# Designing a minibinder for an Appr-1-p processing protein

The target is an Appr-1-p processing protein from Pseudonocardiaceae, possibly a single domain of it. The site spans a helix, the proline-rich loop and strand that follow, and part of another helix.

Target sequence: MRTPRTDGCHARRVVSIEVARGDITREDVDAIVTAANESLMGGGGVDGAVHRAAGPRLAEAGAAIGPCPPGEAMATPAFDLTPPIRHVIHTVGPAWEGGGHGEAEVLASCYRRSLRVADDLGARTVAFPAIATGVYGFPPVEAARIAVTTIRATATDVTLVRLVAFDEDTEALLTAELARTADA

Starting binder, 65 residues: MPEEDELTDEELEEAYERMRRLVARKAAENEEAFTLDNMTPEERELQRRYRIYYRREMRRRRRRR

Structure prediction before any mutation:
């Protein structure tokens, strides 16, 4: 008969979170998340870069499965990003309107629902951009906190999340939030 | 039947969830042959309900503005 290990050593499943700066389309992960608009057919910023790298079939797939409401997530293949990236997860962030329209909850839903989609795909490693910052206007410190806390709180089979920052300021905010919550 | 008002909010939420899972399954099956052109009648009905869900949700959000 095998006995349990000591009482104070219950492991919780905790996804590993890493921060990187650079081009999300070059990440060596199973799936990347793109900060889409509701049409799923491409836009500016990181979504523009993802569509350019994946090729025009990505917009065709987006048109077939869309539209997608803010806070939700939908999958497509990664097309010309494969290999190594097998899938693109499209999520639609909130446009910031002052904080009184549920924007924080919508942003948290983007992370949670994208991890749900990753589980549906069987993806174990996922790269996320900074969702809803920049021209969407979400306050960057709060966005970083939502990203890290939501990912840590979400039950998932994903073992590695890489948060890929476009710029130094976003990288620093994510790194600081990881350090602040490392023992939580 | 195109009677949008006959579907409950619960039925539309279920349609969203099922559509999301369907799309993920098709994306995982074959990258090069990804299409929704070959959907079964049941899958097409699911997509129709999903589009009703989307329109209803966007009407709610516009009213909040």
């Amino acid at each position: 008969m095998r006995t349990p290990r000591t009482d104070g050593c219950h492991a919780r499943r905790v996804v590993s979170i890493e921060v990187a700066r650079g081009d999300i389309t070059r990440e060596d992960v199973d799936a990347i998340v793109t900060a889409a608009n509701e049409s799923l057919m491409g836009g500016g910023g990181v979504d523009g870069a993802v569509h350019r790298a994946a090729g025009p079939r990505l917009a065709e797939a987006g048109a077939a499965i869309g539209p997608c409401p803010p806070g939700e997530a939908m999958a497509t293949p990664a097309f010309d990003l494969t290999p190594p990236i097998r899938h693109v997860i499209h999520t639609v962030g909130p446009a910031w309107e002052g904080g009184g329209h549920g924007e924080a909850e919508v942003l948290a839903s983007c992370y949670r629902r994208s991890l749900r989609v990753a589980d549906d795909l069987g993806a174990r490693t996922v790269a996320f951009p900074a969702i809803a910052t920049g021209v969407y206007g979400f306050p960057p410190v709060e966005a970083a906190r939502i990203a890290v806390t939501t990912i840590r709180a979400t039950a998932t089979d994903v073992t590695l999340v890489r948060l890929v920052a476009f710029d130094e300021d976003t990288e620093a905010l994510l790194t600081a939030e990881l350090a602040r919550t490392a023992d939580a | 039947m195109p009677e949008e008002d006959e579907l409950t909010d619960e039925e539309l939420e279920e349609a969203y969830e099922r559509m999301r899972r369907l799309v993920a399954r098709k994306a995982a099956e074959n990258e090069e042959a990804f299409t929704l052109d070959n959907m079964t009648p049941e899958e097409r009905e699911l997509q129709r309900r999903y589009r009703i869900y989307y329109r209803r949700e966007m009407r709610r959000r516009r009213r909040r503005r």

Every structure and outcome here is a computed prediction, and none comes from an experiment.

The binder's helix 2 lies against target I65, M74 and L121, the next loop reaches target P77, and helix 3 follows target G66 to P70. Mutations are always in the binder. Each mutant is built from, and compared with, the incumbent, the best design so far.

## Across the binding face

What does E17D/V23M/E32D/Y54R do? It is predicted to be harmful. No reliable pose emerges, so the new contacts are unknown. Binder E17 and E32 only grazed the target, but V23 rested on target I65 and M74, and Y54 lay along target P67 to P69 while hydrogen-bonding to target E38. Extra bulk at 23 or the missing ring at 54 could be responsible.

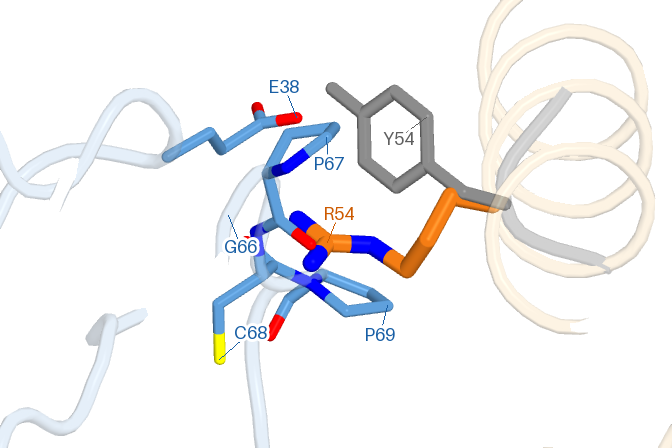
Y54R, overlaid on the incumbent's pose near target E38 and G66 to P69, with the old side chain gray, the new one orange and target residues blue. Throughout, dashed lines are the polar contacts of just the one model drawn; the description keeps to bonds found in a majority of the models.

How does A27M/E31Q/Y50W fare? Predicted binding barely moves, and the incumbent stays. Binder M27 extends to target H87 and L121, and W50 lies on target P67 to P69, keeping the tyrosine's backbone hydrogen bond. Binder Q31 exchanges a salt bridge to target R86 for contact with target P77. Gains and losses may cancel.

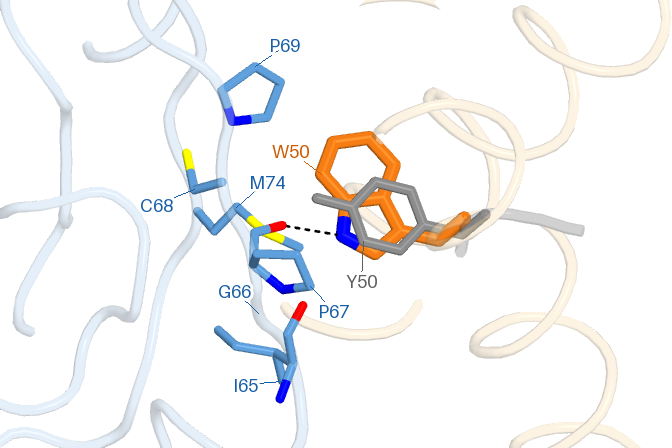
Y50W beside target I65 to P69 and M74.

## Helix 2 and the adjoining loop

What happens with V23A? It is a far better predicted binder and becomes the incumbent. Alanine keeps contact with target I65 but lets go of M74. Meanwhile binder M19 reaches target I65, and binder R51 bonds to the backbone of target A63. The smaller side chain may let the helices settle more comfortably.

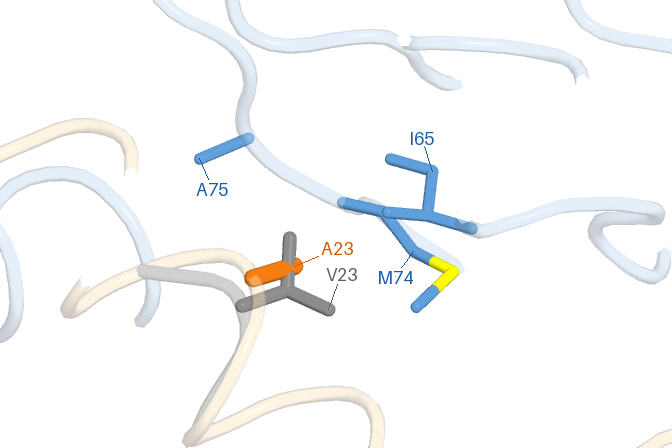
V23A near target I65, M74 and A75.

And Y16Q/A23M/A28W/E32L? The calculation strongly disfavors it and finds no dependable pose. The mutations remove binder Y16's ring and its hydrogen bond to target E72, break binder E32's salt bridge with target R57, and enlarge alanines facing target I65 and L121. Crowding is plausible, but no single mutation can be blamed.

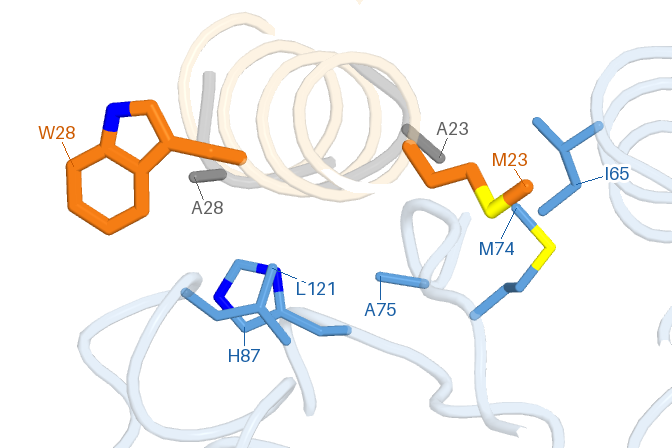
A23M and A28W, overlaid on the incumbent's pose near target I65, M74, A75, H87 and L121.

What comes of L36F? It is expected to reduce affinity sharply. Binder L36 sat against target A64, and with phenylalanine the complex cannot be modelled with confidence. A rigid ring may not fit where this loop meets the target helix.

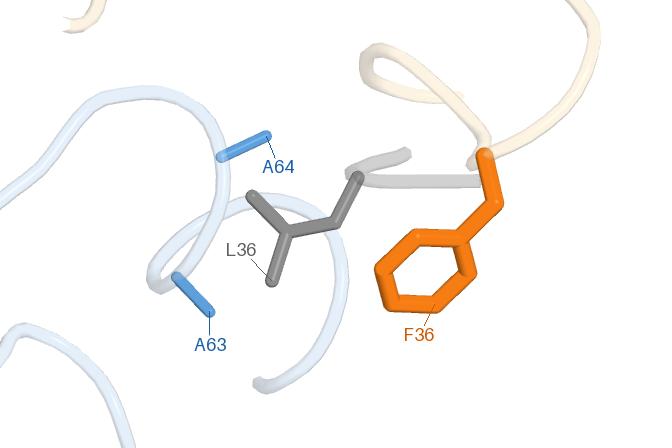
L36F, overlaid on the incumbent's pose beside target A63 and A64.

## The two helices and the target's central strand

Does Y53R change anything? It brings a predicted gain and is carried forward. The tyrosine had no lasting contact, whereas binder R53 forms a salt bridge with target E72. A long, positive side chain seems able to use this acidic neighbor.

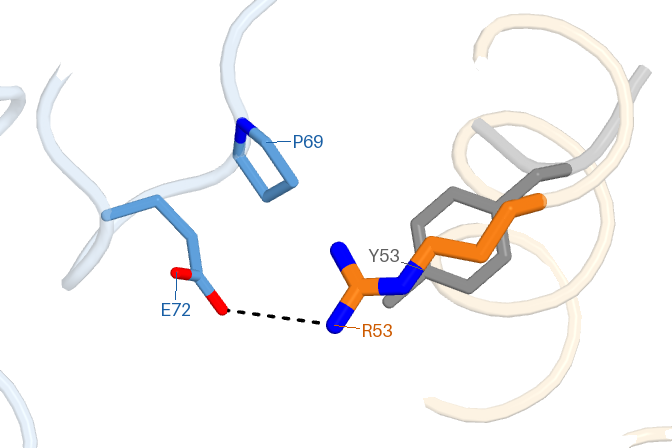
Y53R near target P69 and E72.

What about A27E/A28I/E31D/F34Y? The mutant is a much poorer predicted binder, with no trustworthy pose. Binder A27 fitted against target A75 to P77, A28 against target L121 and F34 against target I65, while E31 was marginal. Placing a charge or hydroxyl against these largely nonpolar surfaces could be costly, though neither is tested alone.

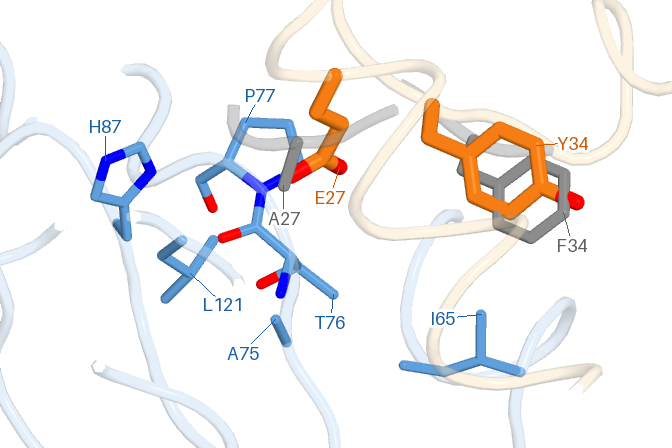
A27E and F34Y, overlaid on the incumbent's pose near target I65, A75 to P77, H87 and L121.

What is the effect of R20Q? It is predicted to be harmless, but is not adopted. Binder R20 paired with target D120 while lying close to the similarly charged target R116. Glutamine gives up both the attraction and the repulsion, stays on target M74 and bonds to the backbone of target A73, apparently an even trade.

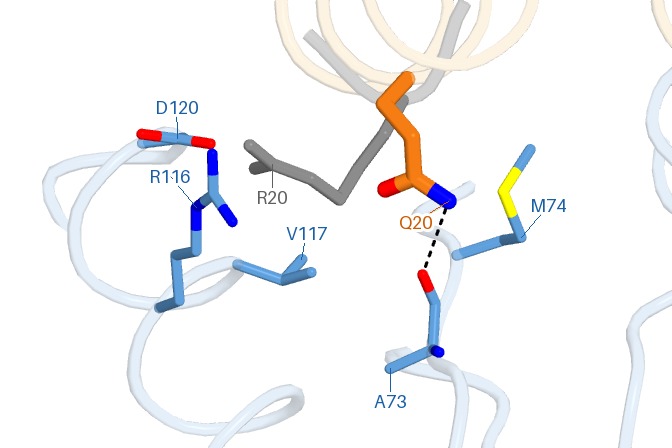
R20Q among target A73, M74, R116, V117 and D120.

How does Y50G compare? The predicted loss is large. Binder Y50 hydrogen-bonded to the backbone of target P67, and glycine makes no stable contact. Glycine also tends to destabilize helices, which may add to the cost.

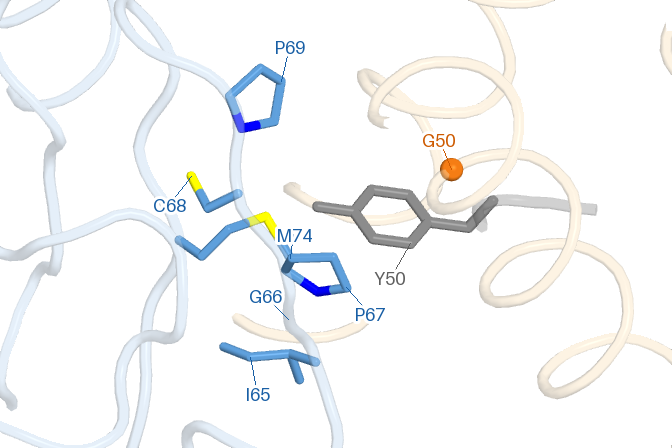
Y50G beside target I65 to P69 and M74.

What does M19F/A28I/Q47R/E57R do? It is expected to enhance affinity and becomes the incumbent. Binder F19 covers target M74 as well as I65, and I28 remains on target L121. Binder R47 bonds to the backbone of target A63 as well as A64, and binder R57 gains a salt bridge to target E72. Fuller nonpolar coverage and better polar pairing could both contribute.

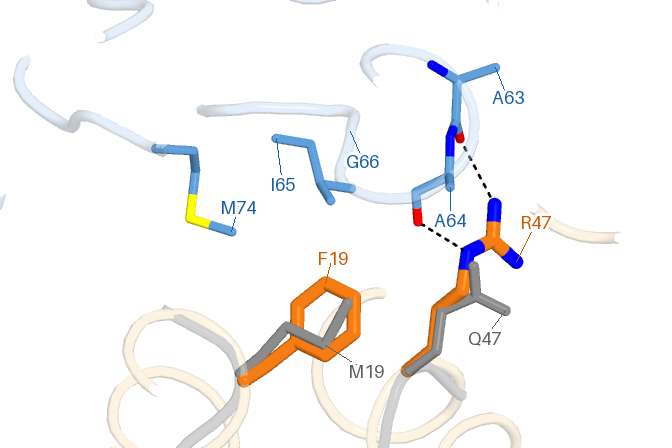
M19F and Q47R near target A63 to G66 and M74.

## Around the target's prolines

What follows from D5S/Y54F/R61L? The calculation has no real preference, so the incumbent stands. Binder position 5 makes no steady contact either way. Binder F54 keeps the packing on target P67 to P69, but target E38 loses its hydrogen bond from position 54 and its salt bridge from 61. This suggests the ring matters more than those polar links.

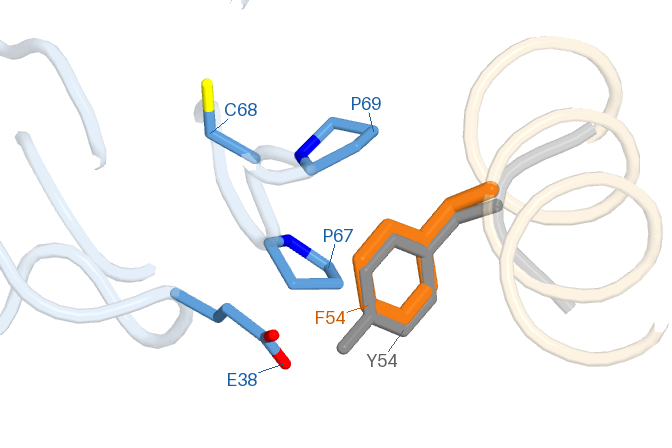
Y54F beside target E38 and P67 to P69.

And A27M by itself? It is predicted to be very harmful. Like alanine, methionine touches target T76 and P77, but binder Y16 and R20 lose contacts around target R116. The added bulk may shift helix 2. The earlier mutant containing M27 showed no net change, but it had other mutations and still carried V23, so the cost appears to depend on context.

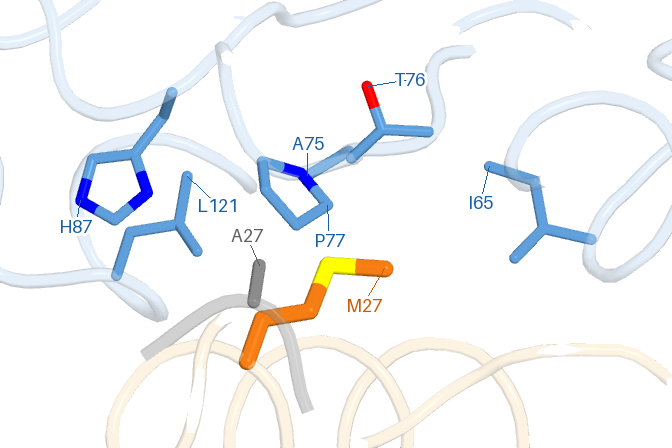
A27M near target I65, A75 to P77, H87 and L121.

How does R53W fare? It is neutral in the calculation and is not kept. Binder W53 replaces the salt bridge to target E72 with packing on target P69 and E72. A broad ring seems to serve as well as a charge, perhaps because binder R57 also reaches that glutamate.

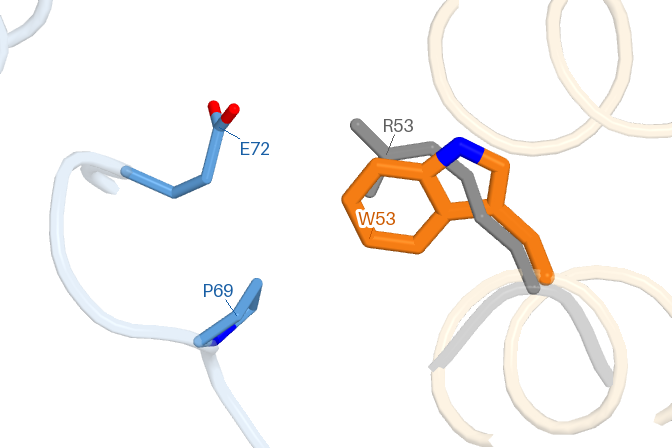
R53W beside target P69 and E72.

What about M1R/E31P/R53W? This mutant is favored by the calculation and becomes the incumbent. Binder position 1 still has no steady contact, and W53 packs as it did alone. Binder P31 settles on target P77, which glutamate only brushed. Since R53W alone was neutral, the proline is a plausible contributor, perhaps by stiffening the loop, but it is never isolated.

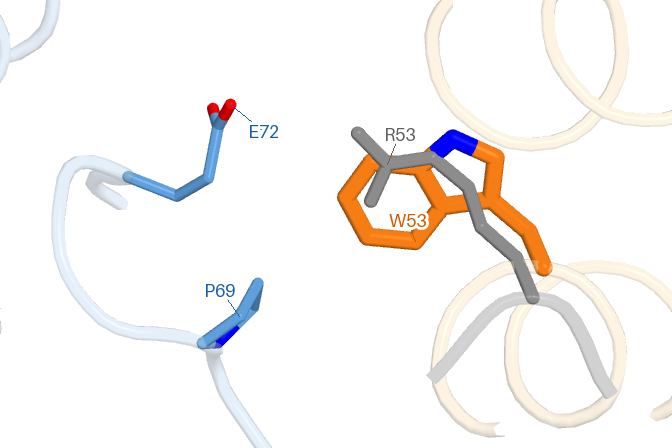
R53W, within M1R/E31P/R53W, beside target P69 and E72.

Does R57E make a difference? Expected affinity is about the same, and the arginine is retained. Binder R57 touched target P69 and P70 and paired with target E72, whereas glutamate makes no lasting contact. Relief of repulsion from target R113 may offset the loss.

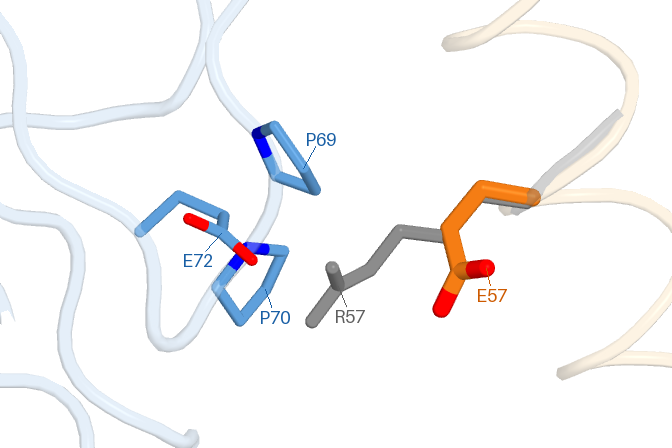
R57E near target P69, P70 and E72.

What does R61Y do? It brings neither predicted gain nor loss, leaving the incumbent in place. Binder Y61 still rests on target P70 but lacks the salt bridge to target E38, which again looks dispensable.

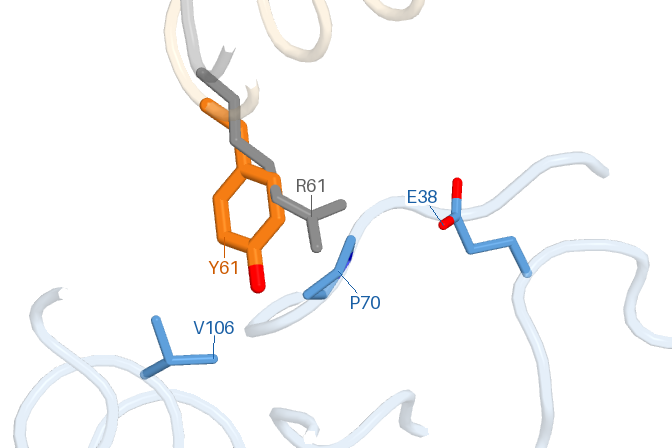
R61Y near target E38, P70 and V106.

How does A27V compare? It is a poorer predicted binder and is set aside. Beyond alanine's contacts with target T76 and P77, valine touches target A75, H87 and L121. The longer contact list does not explain the loss, but a branched side chain may crowd this spot, and valine suits helices less well than alanine.

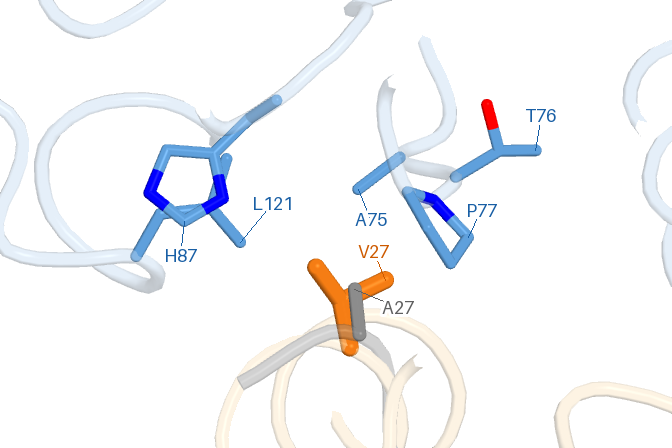
A27V among target A75 to P77, H87 and L121.

## What this target wants

The best design carries M1R/M19F/V23A/A28I/E31P/Q47R/Y53W/E57R. It is a far better predicted binder than the start, with a confidently modelled interface.

Final sequence: RPEEDELTDEELEEAYERFRRLAARKAIENPEAFTLDNMTPEERELRRRYRIWYRRRMRRRRRRR

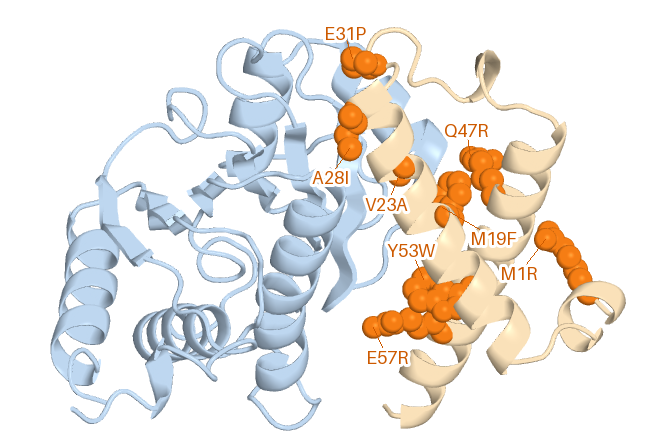
The final complex, with the target pale blue, the binder pale orange and side chains that differ from the start as orange spheres.

The predictions favor small side chains where helix 2 meets the target closely: alanine at binder position 23, against target I65, and at 27, against target T76 and P77. Around them, the best design has nonpolar F19, I28, P31 and F34, though their individual contributions are unresolved. Leucine is preferred to phenylalanine at binder position 36.

On helix 3, the predictions favor keeping aromatic rings at binder positions 50 and 54, along target P67 to P69, with a hydrogen-bond donor at 50. Position 53 suits arginine or, in the later designs, tryptophan, either of which reaches target E72. The arginines at binder positions 20, 57 and 61 can each be replaced with little predicted effect.

The calculations argue against adding bulk at binder positions 23, 27 and 36, putting glycine at 50, or assuming that more contacts mean a better design.